# Designing an antibody Fv against a conserved domain protein from Bacillota

A leucine on one of the target's helices sits at the centre of this site, where two loops of the antibody's heavy chain meet. The target is a conserved domain protein from Bacillota, and the binder is an Fv made of a VH and a VL chain. All structures and effects on binding described here are computed, and none comes from a laboratory test.

Target sequence: MENIIGISEAARLIGIAEQPLRCMLKSNKCTFGVAYKREGSTRHIYRIDKNALDRCLKGEQNLFKN

Starting design: VH: EVKLVESGGGLGQPGGSLRLSCATSGFTLNNGRANWARQPPGKALEWLGFIGSELDGLTTEYSASVKGRFTISRDNSQGILYLQMNTLRAEDSATYYCARVDDKGELYWGQGTSVTVSS VL: DVLMTQTPLSLPVSLGDQASISCRFSQSLDSSNGSTLLEWYLQKSGQSPKLLIYKVSNRASGVPDRFSGSGSGTDFTLKISRVEAEDLGVYYCFQRRLPPYTFGGGTKLEIK

Modelled complex:
């Protein structure tokens, strides 16, 4: 079972463009995914929890942290 | 700003059909779960059904009062929700509302559209 | 299906009184994976319903702090600490935890 999805799939499921989604995740305020850099890298890695995103889409979980 | 506007209400005939639309904008979650409800004149609010997101397979649920007669659908590219009402009855006369969740999980409702089914 | 009872059906008050409205359910609305989706709405005469409380106890934007929600499991309460004229109307609880979703039958808050 694939529980972690990337930016392209998540943006499509939410119904927004990828760049706004990247900005949201980089702000470190999302409840459904994270953005981070590995040591020595300048590129962000995005990991989105499909189950958490589903709860947000159902209105069961806030999209953003308090 | 979140906005929902229902349209397509009016006069229907018993046994006939009517299609309602709900234009939505301003939601962070453009493809979130969406609902329809109604309120007959002088009566309580009644939930009618929902349609889920693509992530849950566009699953629908309906209240017993409309199951088999009404169909909820959505066009996510236009941000529009639909309620197809078939086999209309006098008791379907009501104000019809659509609703969607926002980023806090709050459910926002439109202003409603009126349907009258003449006897 | 979840059965629900909203009480009272009519609640006559004087301005400044405390008011309390109850919703009870045949099944628990508690969730291990998310929030309890129990909401309260106010509908004033000739208007659409307006959200007051979501997720049991959170006030919606612009809702005065005299409104409070509480409860868990099968029992939930809306309280108004000091009723004002703008609070008059019909109150509905709404659960959207267990499909099919259900509205309560309404409570008319009115002047004695």
């Amino acid at each position: 079972m694939e529980n972690i999805i990337g930016i392209s799939e998540a943006a499509r499921l939410i119904g927004i463009a990828e760049q706004p989604l990247r900005c949201m995740l980089k702000s470190n305020k999302c409840t459904f995914g994270v953005a981070y850099k590995r040591e020595g890298s300048t590129r962000h890695i995005y990991r989105i929890d499909k189950n958490a995103l589903d709860r947000c889409l159902k209105g069961e979980q806030n999209l953003f942290k308090n | 700003e979140v906005k929902l506007v229902e349209s397509g209400g009016g006069l229907g005939q018993p046994g006939g059909s009517l299609r309602l639309s709900c234009a939505t904008s301003g939601f962070t979650l453009n493809n979130g779960r969406a609902n329809w409800a109604r309120q007959p004149p002088g009566k309580a609010l009644e939930w009618l059904g929902f349609i889920g997101s693509e992530l849950d397979g566009l699953t629908t649920e309906y209240s017993a009062s409309v199951k088999g007669r009404f169909t909820i659908s959505r066009d996510n590219s236009q941000g529009i929700l639909y309620l197809q009402m078939n086999t209309l009855r006098a008791e379907d006369s009501a104000t019809y509302y659509c609703a969607r969740v926002d980023d806090k999980g709050e459910l926002y409702w439109g202003q409603g559209t009126s349907v009258t089914v003449s006897s | 299906d979840v059965l629900m009872t909203q009480t009272p059906l009519s609640l006559p008050v004087s301005l400044g009184d405390q008011a309390s409205i109850s919703c009870r359910f045949s099944q628990s609305l508690d969730s291990s994976n998310g929030s309890t989706l129990l909401e309260w709405y106010l509908q004033k005469s000739g208007q659409s319903p307006k959200l007051l409380i979501y997720k049991v106890s959170n006030r919606a934007s612009g809702v005065p702090d005299r409104f409070s929600g509480s409860g868990s499991g099968t029992d939930f309460t809306l309280k108004i600490s000091r009723v004002e004229a703008e609070d008059l109307g019909v109150y509905y609880c709404f659960q959207r935890r267990l499909p099919p979703y259900t509205f309560g039958g309404g409570t008319k808050l009115e002047i004695k």

Residues are numbered sequentially along each chain, without an antibody numbering scheme. Binder residues are marked VH or VL.

The central leucine is the target's Leu57. At the start, CDR-H1 runs past it and along the target's Arg12 to Gly15, while CDR-H2 meets the helical face from Lys50 to Leu57. CDR-H3 and VL contact the stretch from Arg55 to Phe64. Each candidate is compared with the parent sequence, the best design up to that point.

## VH N31V

How would you rate VH N31V as a change to binding? Very harmful, the prediction says.

In the parent, the VH Asn31 side chain hydrogen-bonds to the backbone of target Arg12 and Leu13. The residue also rests against target Ile14 and pairs with it backbone to backbone. With valine, the complex cannot be modelled reliably. Valine has no amide to make the side-chain bonds, and it branches close to the main chain, so both lost bonding and crowding are plausible causes. The parent is kept.

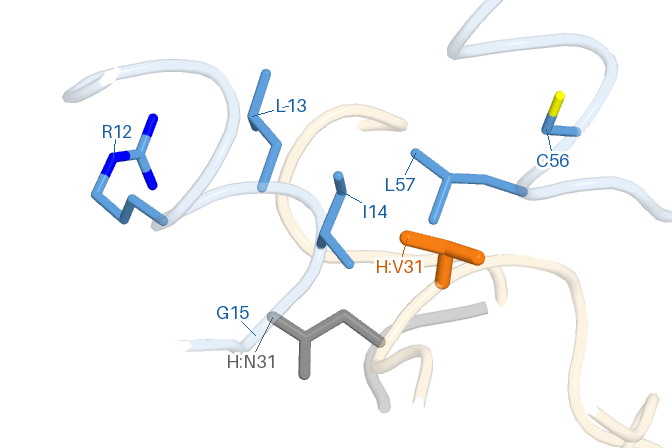
VH N31V is overlaid on the parent's pose near target Arg12 to Gly15 and Leu57, with the old side chain gray, the new one orange and target residues blue. Dashes in these pictures mark polar contacts in a single prediction; only those that persist from model to model count as bonds in the text.

## VH N31I, VH D103M and VL K55T

What happens to recognition when VH N31I, VH D103M and VL K55T come together? It is predicted to suffer.

Besides VH Asn31, this candidate replaces VH Asp103, which lies against target Leu63 and Phe64 and shares a backbone hydrogen bond with Leu63. It also replaces VL Lys55, which hydrogen-bonds to target Asn62. No dependable binding arrangement emerges. Isoleucine, like valine, lacks an amide, and threonine may be too short to reach Asn62, but the blame cannot be divided among the substitutions. None is retained.

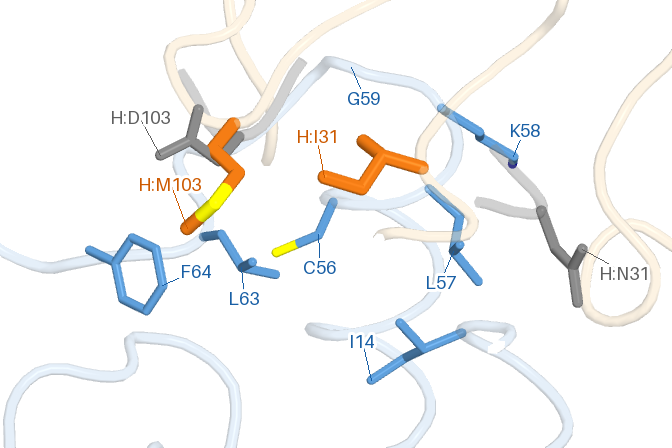
VH N31I and D103M are overlaid on the parent's pose near target Ile14, Leu57, Leu63 and Phe64.

## VH G105N

Should the VH G105N candidate keep, gain or lose binding? It is expected to lose binding.

VH Gly105, in CDR-H3, only grazes target Gly59 and Asn62, and the asparagine version leaves the pose uncertain. Glycine takes little room and allows backbone angles that other residues resist. The loop may need either property, though such faint contacts cannot settle the matter. Glycine stays.

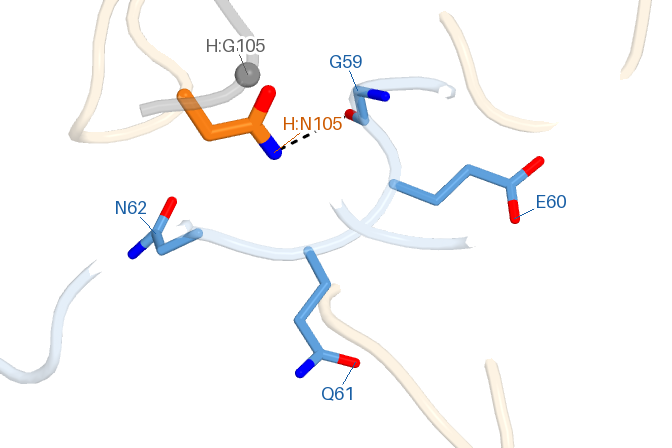
VH G105N is shown beside target Gly59 to Asn62.

## VL S35Y

Is it true that VL S35Y would impair recognition? No, predicted recognition holds about steady.

VL Ser35, in CDR-L1, brushes target Glu60, whereas the tyrosine leans against target Gln61. There seems to be room for a ring, but the new contact brings no clear advantage, and the parent keeps its serine.

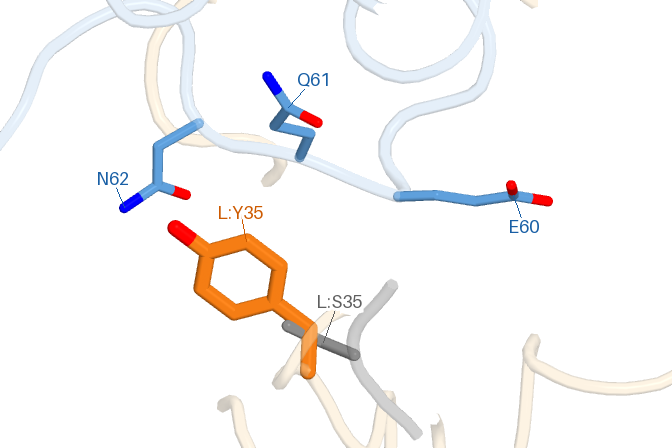
VL S35Y is shown with target Glu60, Gln61 and Asn62.

## VH G32V

Would you agree that the VH G32V candidate binds better than its parent? The model disagrees: predicted binding is far worse.

VH Gly32 makes only glancing contact with target Leu57, but it lies between VH Asn31 and Arg33, which both pair with the target's backbone. The valine candidate finds no trustworthy placement. A branched side chain probably crowds or reshapes this closely fitted part of CDR-H1. The substitution is dropped.

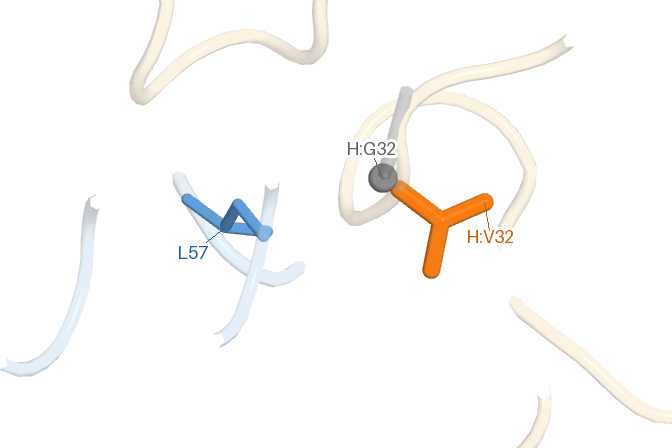
VH G32V is overlaid on the parent's pose next to target Leu57.

## VL R96Q

Could VL R96Q weaken the interaction? Yes, it is predicted to weaken it greatly.

VL Arg96, in CDR-L3, only skims target Lys58 and Gly59, yet with glutamine the model cannot position the Fv with confidence. Those light contacts do not explain so large a loss. Arginine's reach and charge may serve the target's backbone or help hold the antibody's own loops in place. It remains in the parent.

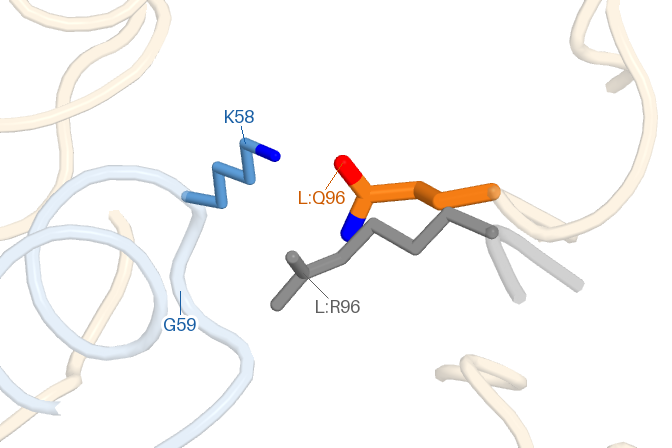
VL R96Q is shown near target Lys58 and Gly59.

## VH L55Q

How does VH L55Q rate as a modification? Harmful to binding, going by the prediction.

VH Leu55, in CDR-H2, nestles among target Leu13, Lys50, Leu53, Asp54 and Leu57. With glutamine, the docking becomes doubtful. The leucines make this a largely hydrophobic patch, where a polar amide would probably give up water without finding good partners. Leucine is kept.

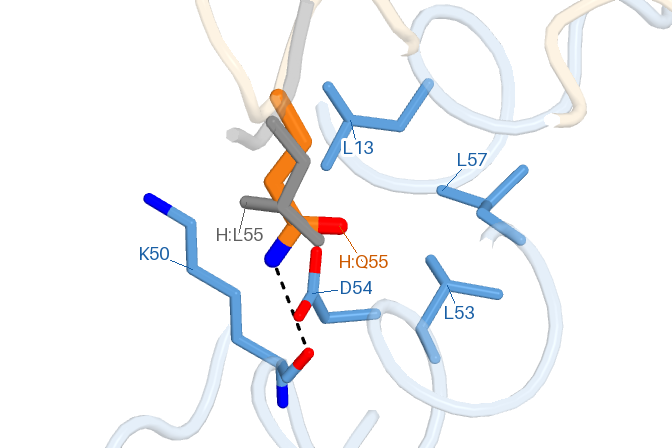
VH L55Q is shown among target Leu13, Lys50, Leu53, Asp54 and Leu57.

## VH R33Y

What does VH R33Y do to recognition of the target? Predicted recognition improves greatly.

VH Arg33 shares a backbone hydrogen bond with target Leu57 and lies against target Lys58, bringing like charges together. Tyrosine keeps the backbone bond and settles against both Leu57 and Lys58. The gain likely comes from removing repulsion while laying a ring over the leucine and the lysine's hydrocarbon stem.

The neighbours adjust too. VH Asn31 gains a backbone bond and close contact with target Leu13, and VH Val101 reaches target Lys58. Side-chain bonds from VH Asn30 to target Gly15 and from VH Asn31 to target Arg12 disappear, as does the contact of VH Thr28 with target Leu63. This candidate becomes the parent.

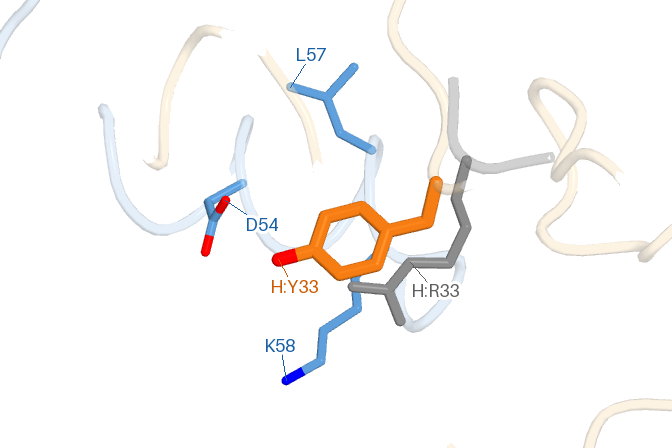
VH R33Y is shown with target Asp54, Leu57 and Lys58.

## VH L29P, VH D103A and VL K55R

With VH L29P, VH D103A and VL K55R combined, is binding kept, gained or lost? The prediction is a gain.

At VH 29, proline keeps leucine's contacts with target Leu57 and Leu63, loses the one with Ile14, and may stiffen the loop. At VH 103, alanine preserves the backbone bond to target Leu63 and touches both Leu63 and Phe64, with no charge beside these hydrophobic residues.

At VL 55, arginine retains lysine's contact with target Glu60 and its hydrogen bond to Asn62. Its broad tip also bonds to the backbone of target Gly59, and the residue now meets Gln61. Elsewhere, VH Asn30 gains a backbone bond with target Leu13, while VL Ser35 loses one with target Glu60.

Any of these substitutions could contribute, and none is tested alone. All three pass into the new parent.

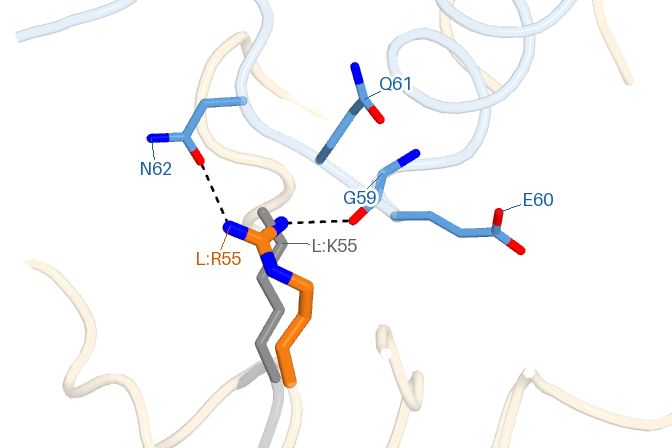
VL K55R is shown alongside target Gly59 to Asn62.

## VH T28P, VH Y33E and VL R55Y

Would VH T28P, VH Y33E and VL R55Y together impair recognition? Yes, severely, according to the model.

In the parent, VH Thr28 touches target Phe64, VH Tyr33 covers target Leu57 and Lys58, and VL Arg55 engages target Gly59 to Asn62. The candidate yields no credible complex. Glutamate might attract Lys58, but it gives up the ring and brings a negative charge near target Asp54. Tyrosine is unlikely to reproduce arginine's bonds, and consecutive prolines could distort CDR-H1. The causes cannot be separated, and the parent stands.

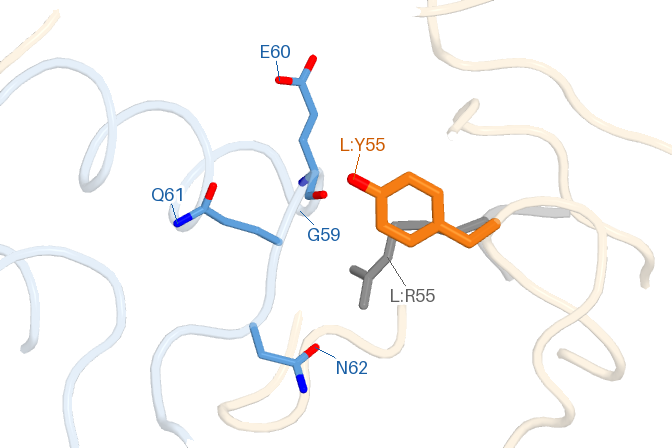
VL R55Y is overlaid on the parent's pose beside target Gly59 to Asn62.

## VH D56S

Is it fair to claim that the VH D56S candidate binds better than its parent? Yes, it is predicted to bind better.

VH Asp56 sits close to target Asp54, another negative charge. Serine only just reaches that residue, but VH Tyr33 and VH Ser53 now hydrogen-bond to it, and the tyrosine also rests against it. Removing the repulsion seems to let these neighbours engage Asp54. VH Thr28 loses contact with target Phe64, and VH Asn31 and Leu55 with target Leu57. The candidate is carried forward as the parent.

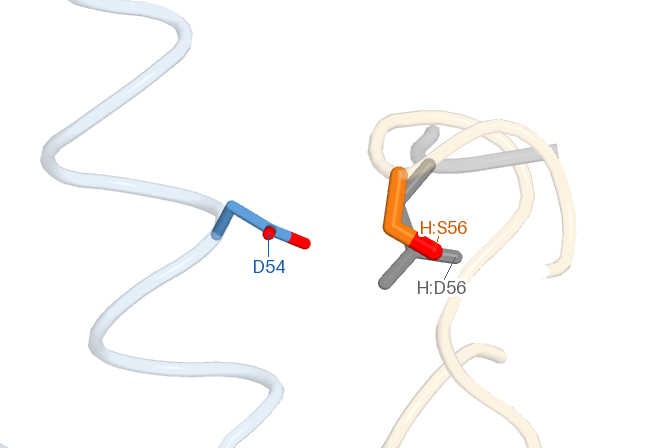
VH D56S is shown next to target Asp54.

## VH T28I

Might VH T28I weaken the interaction? That is unlikely, as predicted binding stays similar.

VH Thr28 lightly touches target Ile14, Leu63 and Phe64. Isoleucine does the same and also grazes target Ile16. The surroundings are hydrophobic, but the position seems too peripheral for a greasier side chain to pay off. Threonine stays.

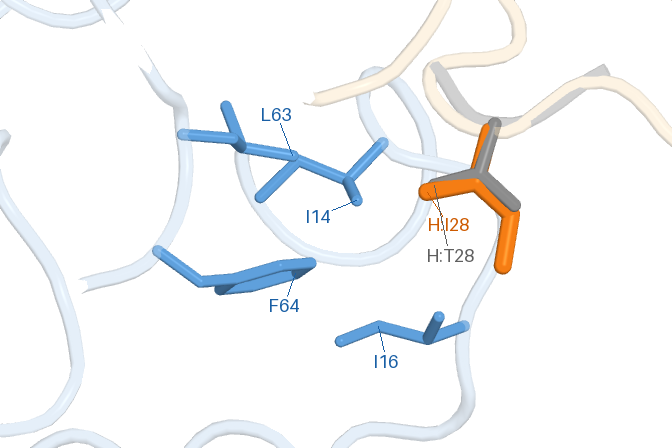
VH T28I is shown near target Ile14, Ile16, Leu63 and Phe64.

## VL D30L

What rating would you give VL D30L? Most likely neutral for predicted binding.

Neither aspartate nor leucine at this CDR-L1 position makes lasting contact with the target. Nearby, VL Asn33 gains contact with target Arg55 and a hydrogen bond to target Glu60, which VL Ser35 also meets. These shifts bring no evident benefit, and the substitution is not adopted.

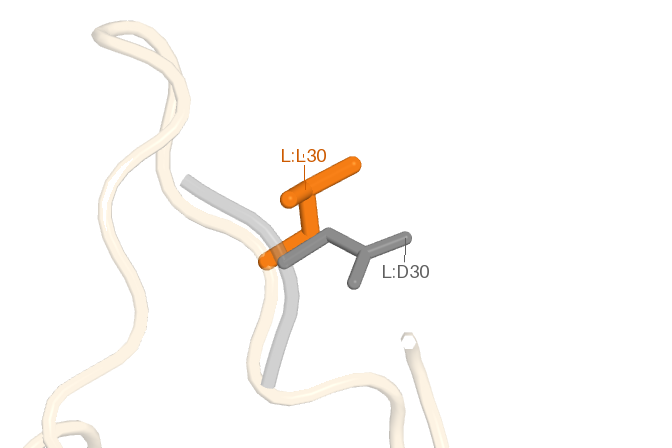
VL D30L is shown with no target residue close enough to be drawn.

## VH T28I, VH D102N and VH K104R

How do VH T28I, D102N and K104R together affect recognition? In the model it looks essentially the same.

VH Ile28 again sits at the fringe, brushing target Ile14, Ile16 and Leu63. VH 102 has no consistent target contact as aspartate or asparagine, and VH 104 only skims target Asn62 as lysine or arginine. VH Pro29 picks up contact with target Ile14, but the substituted side chains probably engage too little to matter. The parent is unchanged.

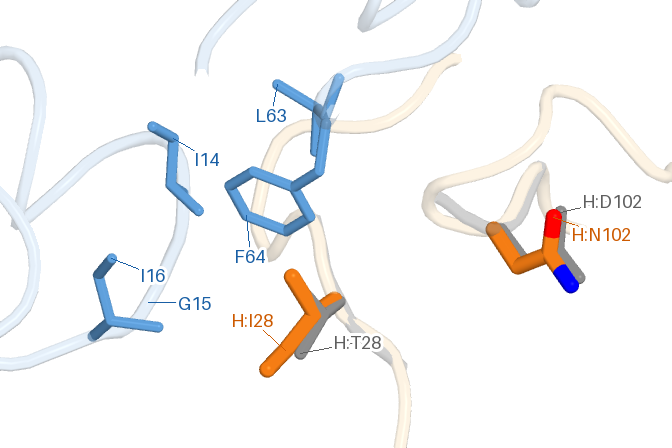
VH T28I and D102N are shown with target Ile14 to Ile16, Leu63 and Phe64.

## VH K104R

Does VH K104R by itself keep, gain or lose binding? It is expected to keep it at about the same level.

Both side chains are long and positively charged, and both make only marginal contact with target Asn62. Arginine appears to find no new partner here, so lysine is retained.

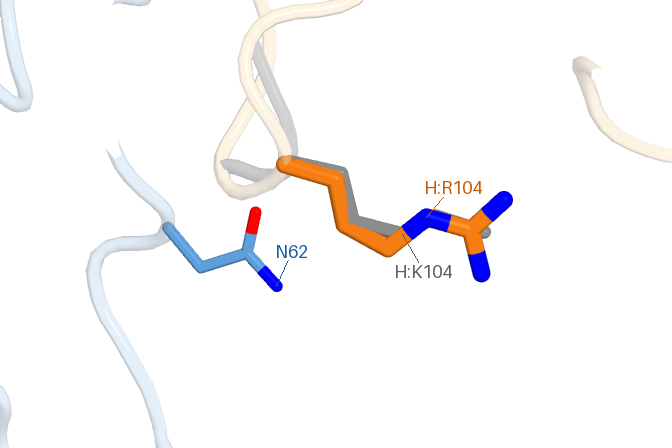
VH K104R is shown near target Asn62.

## The resulting design

The best design overall carries VH L29P, R33Y, D56S and D103A, together with VL K55R. Its predicted binding is far better than that of the starting design, and its interface is modelled with confidence.

Final sequence: VH: EVKLVESGGGLGQPGGSLRLSCATSGFTPNNGYANWARQPPGKALEWLGFIGSELSGLTTEYSASVKGRFTISRDNSQGILYLQMNTLRAEDSATYYCARVDAKGELYWGQGTSVTVSS VL: DVLMTQTPLSLPVSLGDQASISCRFSQSLDSSNGSTLLEWYLQKSGQSPKLLIYRVSNRASGVPDRFSGSGSGTDFTLKISRVEAEDLGVYYCFQRRLPPYTFGGGTKLEIK

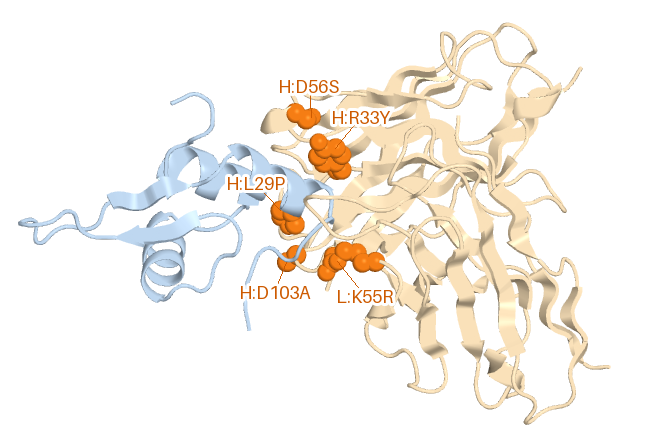
The whole final complex is shown with the target pale blue, the binder pale orange and the side chains that differ from the start as orange spheres.

## What this target wants from a binder

At the centre, the predictions favor tyrosine at VH 33, covering target Leu57 and Lys58 and hydrogen-bonding to Asp54. Beside it they favor a small, uncharged residue such as serine at VH 56, and hydrophobic leucine at VH 55 against target Leu13 and Leu53. VH Ser53 also bonds to target Asp54, and VH Glu54 forms a salt bridge with target Arg12, though neither is varied here.

Backbone pairing supports the modelled interface, with VH Asn30 and Asn31 along target Leu13 and Ile14, VH Tyr33 at Leu57, and VH Ala103 at Leu63. The predictions favor keeping asparagine at VH 31 and glycine at VH 32 and 105. They also favor arginine at VL 96, which bonds to the backbone of target Lys58 in the final model. VH Pro29 and Ala103 against target Leu63, and VL Arg55 along target Gly59 to Asn62, are supported only as a group.

The models argue against like charges facing target Asp54 or Lys58, branched hydrophobic side chains at VH 31 or 32, and a polar amide at VH 55. The substitutions tried at VH 28, 102 and 104 and at VL 30 and 35 offer no predicted gain. Sparse contact is still no guarantee that a position is free to change, as VH Gly32, VH Gly105 and VL Arg96 show.